# Design review: a minibinder against a Drosophila phosphodiesterase delta subunit

A phenylalanine on a strand was the lone aromatic residue of this site, set among methionines, other hydrophobic side chains and charges of both signs. The target was the probable cGMP 3',5'-cyclic phosphodiesterase subunit delta of Drosophila willistoni, and the binder was a helical miniprotein of 92 residues. No binding experiments stood behind these structures or outcomes; all were predictions.

Target sequence: MGSDDLSAGDKIQKGFQINNMILRDADSGKIIWQENKDFSAPDVEHEARVPIKILDMRAVSREINFSTIESMENFRLDQKVLFKGRIMEEWFFEMGFVGANTTNTWQSTIEAAPESQMMPAKVLNGNVTIQTSFYDNETLITKSVVRLYYI

Starting binder: NRDRYGELTIDDVDFDGETRAIVRRAEALIEALEDPEAREIVPYGLQYFLQKALRFQREADAAPGGDDARERAREKMLQRARDLKEIVEELQ

Co-folded model of the target and the binder:
Amino acid sequence: MGSDDLSAGDKIQKGFQINNMILRDADSGKIIWQENKDFSAPDVEHEARVPIKILDMRAVSREINFSTIESMENFRLDQKVLFKGRIMEEWFFEMGFVGANTTNTWQSTIEAAPESQMMPAKVLNGNVTIQTSFYDNETLITKSVVRLYYI
Amino acid sequence: NRDRYGELTIDDVDFDGETRAIVRRAEALIEALEDPEAREIVPYGLQYFLQKALRFQREADAAPGGDDARERAREKMLQRARDLKEIVEELQ
Repeated sequence: MGSDDLSAGDKIQKGFQINNMILRDADSGKIIWQENKDFSAPDVEHEARVPIKILDMRAVSREINFSTIESMENFRLDQKVLFKGRIMEEWFFEMGFVGANTTNTWQSTIEAAPESQMMPAKVLNGNVTIQTSFYDNETLITKSVVRLYYI
Repeated sequence: NRDRYGELTIDDVDFDGETRAIVRRAEALIEALEDPEAREIVPYGLQYFLQKALRFQREADAAPGGDDARERAREKMLQRARDLKEIVEELQ
């Protein structure tokens, strides 16, 4: 299959990567977790070992550093938080226009749902996955899966 | 606070008949679980579902949409109840 046969989404995906991801306590600003890993890569189940204290935070600030070769008119994420394969929560984030051949930092705030605060770490550990669909408008760029462990 | 465990029951939420029947069935399946790990985990899933359902109900009651908001909340509760029942059935 030649490169001329690639969908618009496939062309964006080939030039797209996450360089690192940082989580901070949204209230204190302290870094609680970071990794230099492409969590957007498809076809593997990524793992993230996050500090257990994240479960007690009101909100988490997430910073994604990413690079893209192709421009995107409206870069956005649809994220599903799954417990044993069933949707617990679904989140949507929009960044908007992203220029070609750029490296960008994207900060988003993720607020805890009050009902999730009653779930103990032992129940959640290894049973939570985050499925992320990366889009430019309605064009799917890639899908990734990250399994969470609380340490 | 991870030490807090909710004490909601099916009667704390105004479920319609179809959803209530599904939740009662899920409760019965939970009582019948034999696997010790499943027995430890699943009651938290039930409480999460009940808390979420109560939130849907309260938000719909507060919304300006009236009957439409309540109907949308009922649809979400029904789907979540079916999801809960399916999880518990898979653990049998």

Each round applied edits to the current lead, initially the starting binder, which could not be placed on the target with confidence.

## Binder helices 2 and 3

Round 1 combined L50R in helix 2 with D83R in helix 3; neither old residue had assignable contacts. Predicted binding after these edits was worse than that of the current lead. The pose remained uncertain, so no contact explained the loss, and the pair was dropped.

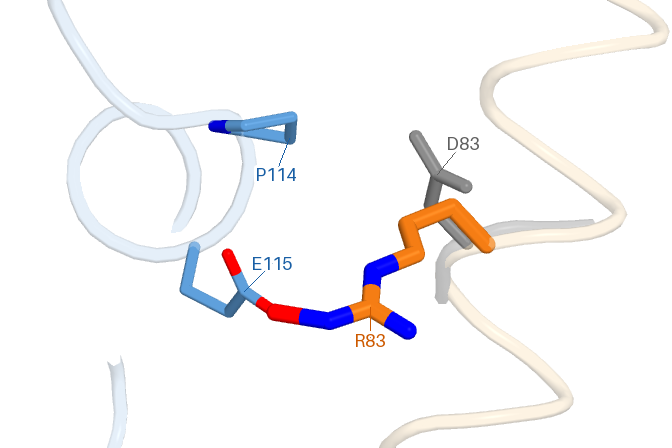
D83R near target P114 and E115, with the old binder overlaid on the new pose, the old side chain gray, the new one orange and target residues blue. Dashes in these pictures mark polar contacts in a single prediction; the text counts only contacts that most of the models share.

Round 2 made I41V, shortening a helix 2 side chain with no known partner. In the model, the edit appeared to leave the binder worse at binding the target. There was still no reliable pose to interpret, and I41 stayed.

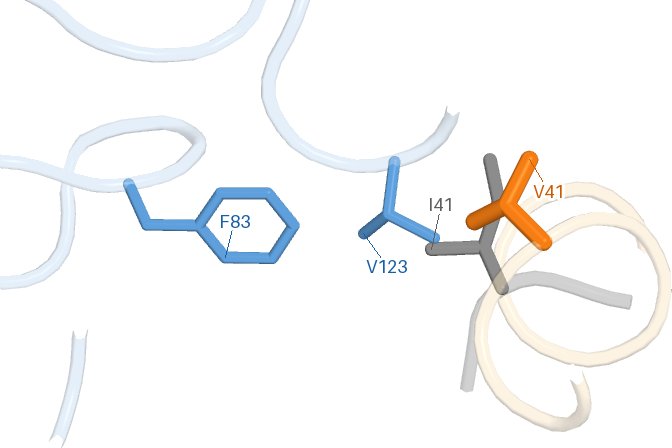
I41V beside target F83 and V123.

Round 3 paired R55H in helix 2 with E86D in helix 3, again without known contacts. These edits were expected to weaken the complex. The variant also lacked a dependable placement, which left the cause open, and it was set aside.

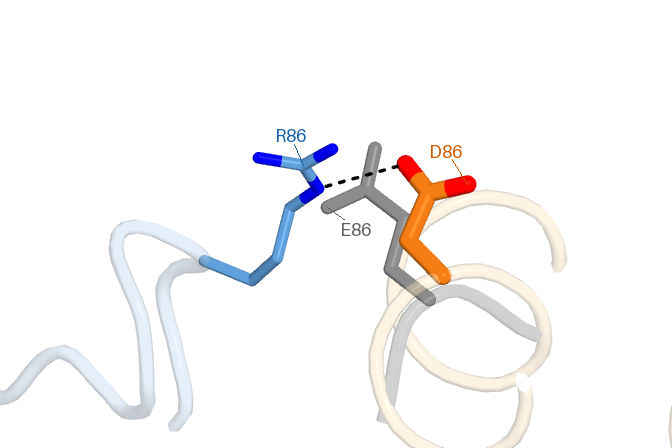
E86D beside target R86, with the old binder overlaid on the new pose.

Round 4 made L91E near the end of helix 3, where the leucine had no established partner. The variant's predicted affinity rose above that of the current lead. A confident pose emerged, with binder E91 forming a salt bridge to target K84. Pairing opposite charges may have helped settle the helix on the target. This variant became the current lead.

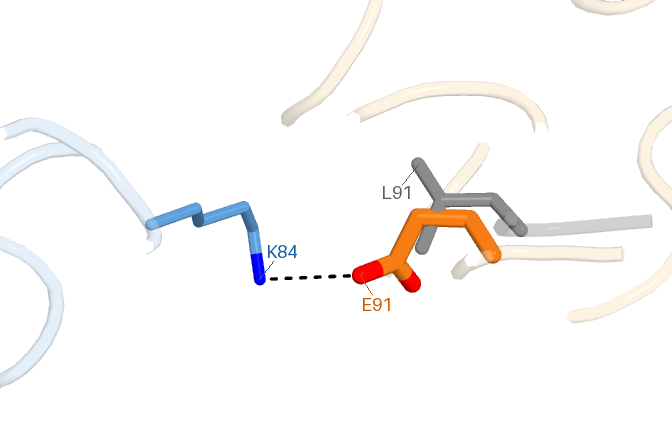
L91E beside target K84.

## The binder's N-terminal loop

Round 5 made N1K at a loop residue that had no stable contact with the target. The prediction flagged a probable loss of affinity. K1 found no partner either, while neighboring binder R2 lost its packing against target L55 and its hydrogen bonds to the backbones of target L55 and S116. The added positive charge may have displaced the arginine. N1 was retained.

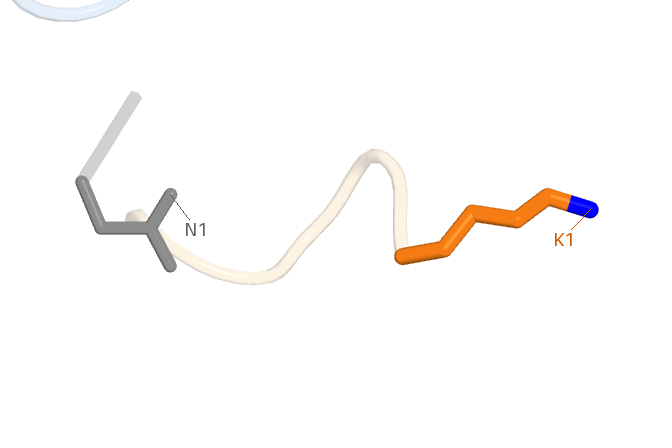
N1K, with the old binder overlaid on the new pose and no target residue near enough to draw.

## Helix 2 and the surface around target E115

Round 6 combined Y48I, K52Y and R80L. Binder Y48 had nestled against target M88, E115, S116 and M119 and hydrogen-bonded to E89. Binder K52 had formed salt bridges with target E89 and E115, also resting on the latter, and binder R80 had hydrogen-bonded to the target's M88 backbone. Computed binding after the edits was far worse than that of the current lead. The pose became uncertain, plausibly because so much packing and polar bonding was removed at once. No single edit could be blamed, and none was kept.

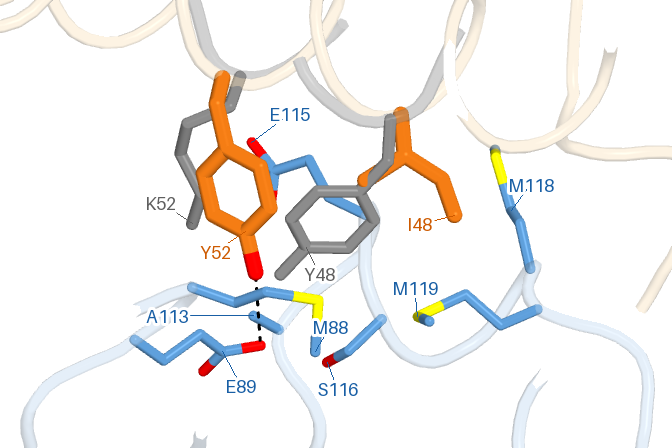
Y48I and K52Y among target residues including M88, E89, E115 and M119.

Round 7 made Q51Y and M77Q. Binder Q51 had rested on target E115, while M77 in helix 3 had no lasting contact. In the model, the pair appeared to leave the binder no better or worse at binding. Y51 reached target M118 as well as E115, and binder R80 added a hydrogen bond to the target's I87 backbone, but binder I41 left target V123. These changes may have cancelled out, and the current lead stood.

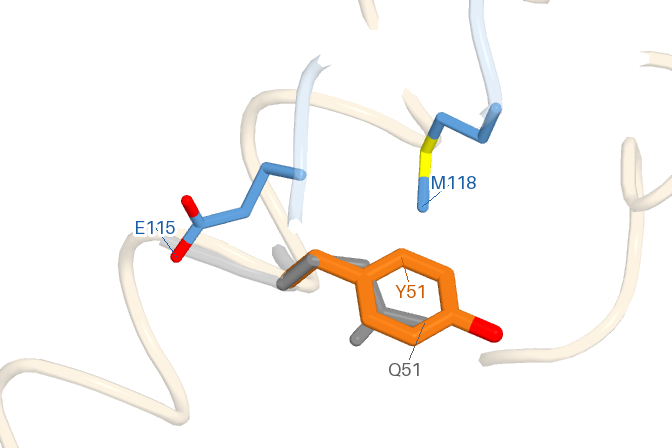
Q51Y beside target E115 and M118.

Round 8 paired Y48F with E91Q. Binder Y48 had supplied its ring packing and hydrogen bond to target E89, and binder E91 the salt bridge to target K84. The edits were expected to weaken the complex greatly. No trustworthy pose remained. Phenylalanine lacked the hydroxyl and glutamine the charge, so either polar loss, or both, could have been responsible. Both edits were discarded.

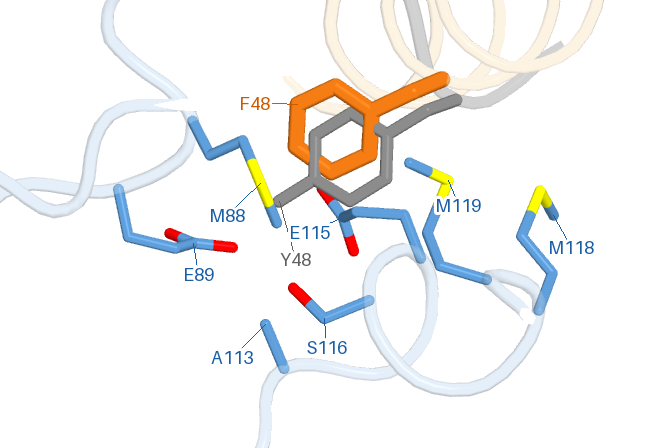
Y48F among target residues including M88, E89, S116 and M119.

Round 9 made Y44W, Y48K and Q51H along one face of helix 2. Binder Y44 had lain against target M118, M119, P120 and V123, Y48 against the patch around target M88, and Q51 against target E115. The variant's predicted affinity sank far below that of the current lead, and its placement became unreliable. A bulkier ring at 44 or a charge in place of the ring at 48 may have spoiled the fit, though neither was tested alone. The set was dropped.

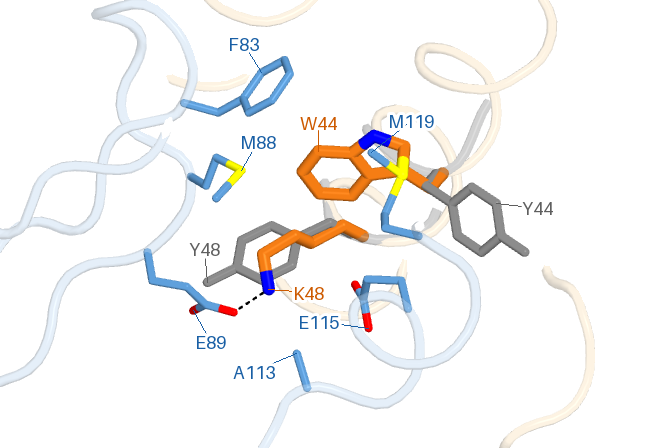
Y48K and Y44W near target F83, M88, E89, E115 and M119, with the old binder overlaid on the new pose.

## Helix 3 and the target's K84 to M88 stretch

Round 10 made E90Q, where the glutamate had formed a salt bridge with target R86. The prediction flagged little or no change in affinity. Q90 only grazed target K84 and R86, while binder E91 gained packing on K84 and the binder's N1 backbone hydrogen-bonded to target D56. The salt bridge seemed dispensable or readily offset. The current lead kept E90.

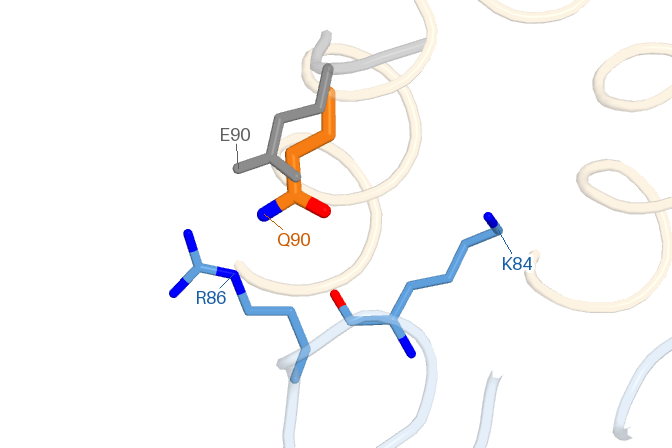
E90Q beside target K84 and R86.

Round 11 made R80V at the arginine that had hydrogen-bonded to the target's M88 backbone. Modelled binding after the edit was worse than that of the current lead. V80 made no stable contact. Binder K52 lost its salt bridge to target E89, binder I41 left target V123, and contacts near the binder's N-terminus rearranged. Valine probably fell short because it had neither the reach nor a side-chain donor for the strand's backbone. R80 stayed.

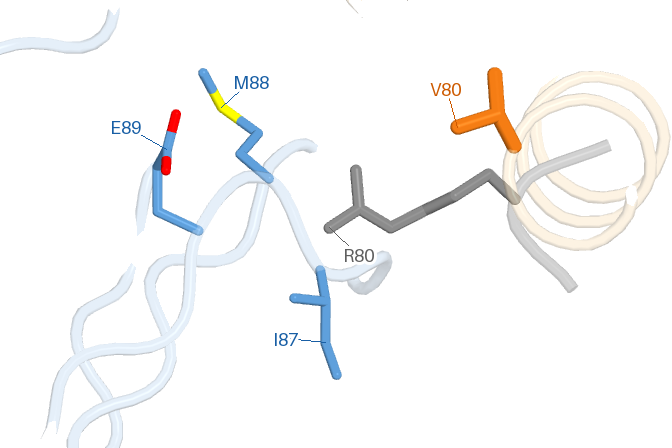
R80V beside target I87, M88 and E89.

Round 12 combined P43G, L50F and D83Y. Binder P43 and L50 in helix 2 had no persistent target contacts, and binder D83 had lain against target R86. In the model, the edits appeared to leave the binder better at binding the target. G43 and F50 remained without partners, and Y83 kept the R86 contact. Binder R80 gained a hydrogen bond to the target's I87 backbone, while binder R2 let go of target L55. An aromatic ring against arginine may have helped, as might changes within helix 2, but the credit could not be divided. All three edits entered the current lead.

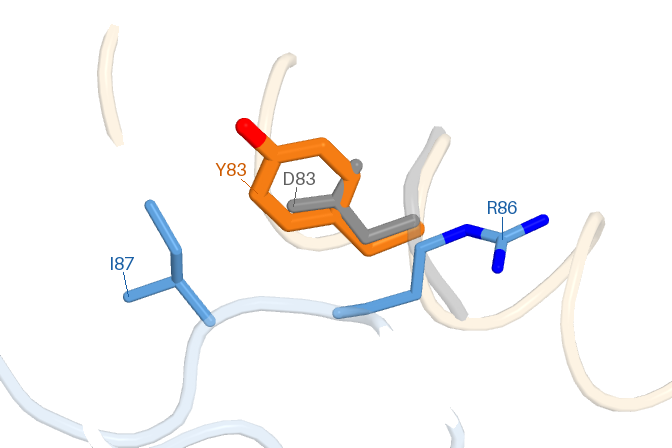
Binder edit D83Y beside target R86 and I87.

## The contact faces of helices 2 and 3

Round 13 made V42L, Q51Y and Y83E. Binder V42 had no regular partner, Q51 had touched target E115, and Y83 had rested on target R86. The edits were expected to weaken the complex substantially. L42 reached target K84, Y51 added target M118, and E83 still lay against R86. Binder N1 gained contacts with target D56 and Q117, but binder Y44 left target M119 and R80 lost its bond to the target's I87 backbone. Since Q51Y had been tolerated in round 7, crowding by L42 or removal of the ring at 83 seemed likelier causes. Nothing was carried forward.

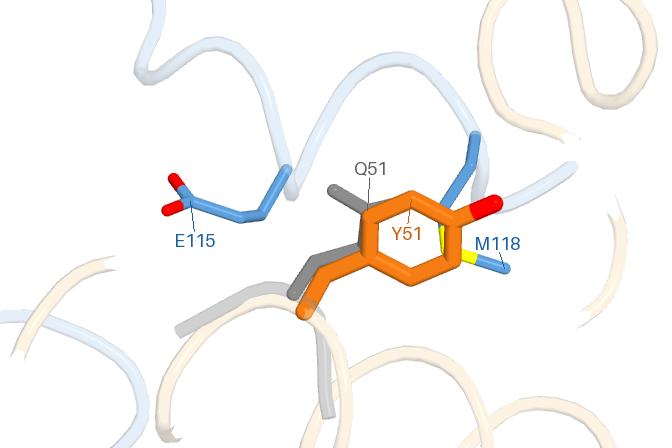
Q51Y shown with target E115 and M118.

Round 14 combined G45L, Q51Y and K52W. Binder G45 had just brushed target M119, Q51 had touched target E115, and K52 had bridged target E89 and E115. The variant's predicted affinity stayed about level with that of the current lead. L45 met target F83, Y51 covered E115 and M118, and W52 lay on E115 without the salt bridges. The binder's N-terminus gained contacts, while losses on helix 2 included the hydrogen bond from Y48 to target E89. New packing may have balanced the lost polar contacts. The current lead was unchanged.

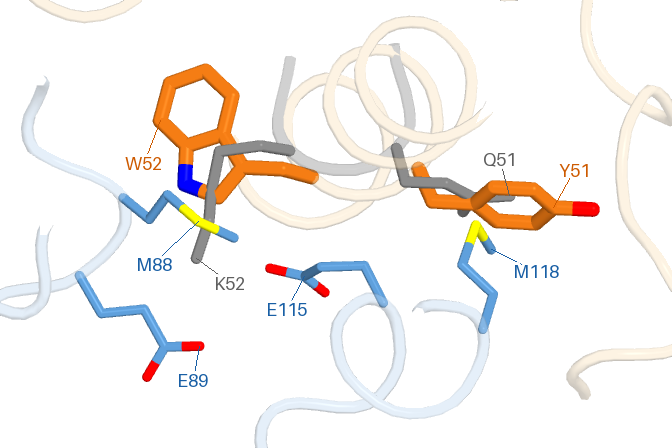
K52W and Q51Y beside target M88, E89, E115 and M118.

Round 15 paired K52N with Y83L, replacing the lysine that had bridged target E89 and E115 and the tyrosine that had rested on target R86. The prediction flagged a large loss of affinity. The binder could no longer be placed confidently, perhaps because a charge and a ring were both removed with little to compensate. Neither edit was kept.

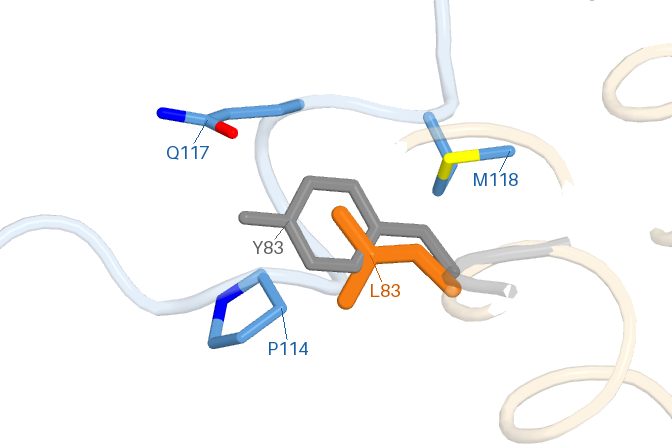
Y83L near target P114, Q117 and M118, with the old binder overlaid on the new pose.

Round 16 made E31A and G45I. Binder E31 in helix 1 had no sustained contact, and G45 had only skimmed target M119. Predicted binding after the edits was better than that of the current lead. A31 gained no partner, but I45 fitted against target F83 and V123. Binder Y5 and Q51 picked up target M118 as binder Q47 left it, and Y44 lost target M119. Filling the space beside a hydrophobic patch was the likeliest explanation, although alanine could also have stabilized helix 1. Both edits were kept.

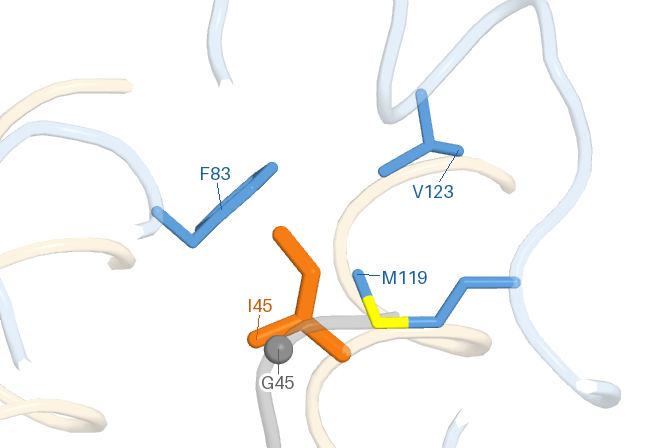
G45I beside target F83, M119 and V123.

## The whole interface

The round 16 design was the best overall and was predicted to bind far better than the start, with a confident interface. It carried E31A, P43G, G45I, L50F, D83Y and L91E.

Final binder: NRDRYGELTIDDVDFDGETRAIVRRAEALIAALEDPEAREIVGYILQYFFQKALRFQREADAAPGGDDARERAREKMLQRARYLKEIVEEEQ

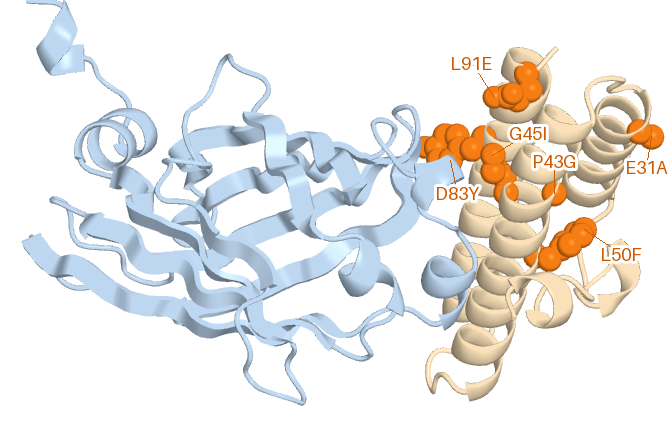
The final complex, with the target pale blue, the binder pale orange and side chains that differ from the start as orange spheres.

The predictions favored hydrophobic and aromatic side chains along binder helix 2: I41 against target V123, Y44 against P120 and V123, and I45 against F83 and V123. Binder Y48 set its ring among target M88, E115, S116 and M119 and hydrogen-bonded to E89 and the M88 backbone. Complementary charges surrounded this face, pairing binder K52 with target E89 and E115, R55 with target E115, E40 with target K122, and R2 with target D56.

On helix 3, the predictions favored a long hydrogen-bond donor at 80 for the target's I87 and M88 backbone, and the best design held a tyrosine at 83 against target R86 and I87. The binder's own I87 lay against target F83 and R86, and binder E86 and E90 paired with that arginine, although glutamine served about equally at 90. Glutamate was preferred to leucine at 91, even though its salt bridge to target K84 was absent from the final model.

The models argued against shortening binder I41 or R80 to valine, and probably against lysine at position 1. Every variant that replaced Y48 or Y83 was predicted to bind far worse, though each carried other edits too. Losing K52 was tolerated only with tryptophan there and added packing nearby. Overall, the predictions favored covering target F83 and V123 with aliphatic side chains while preserving the binder's interface tyrosines and its hold on the target's strand backbone.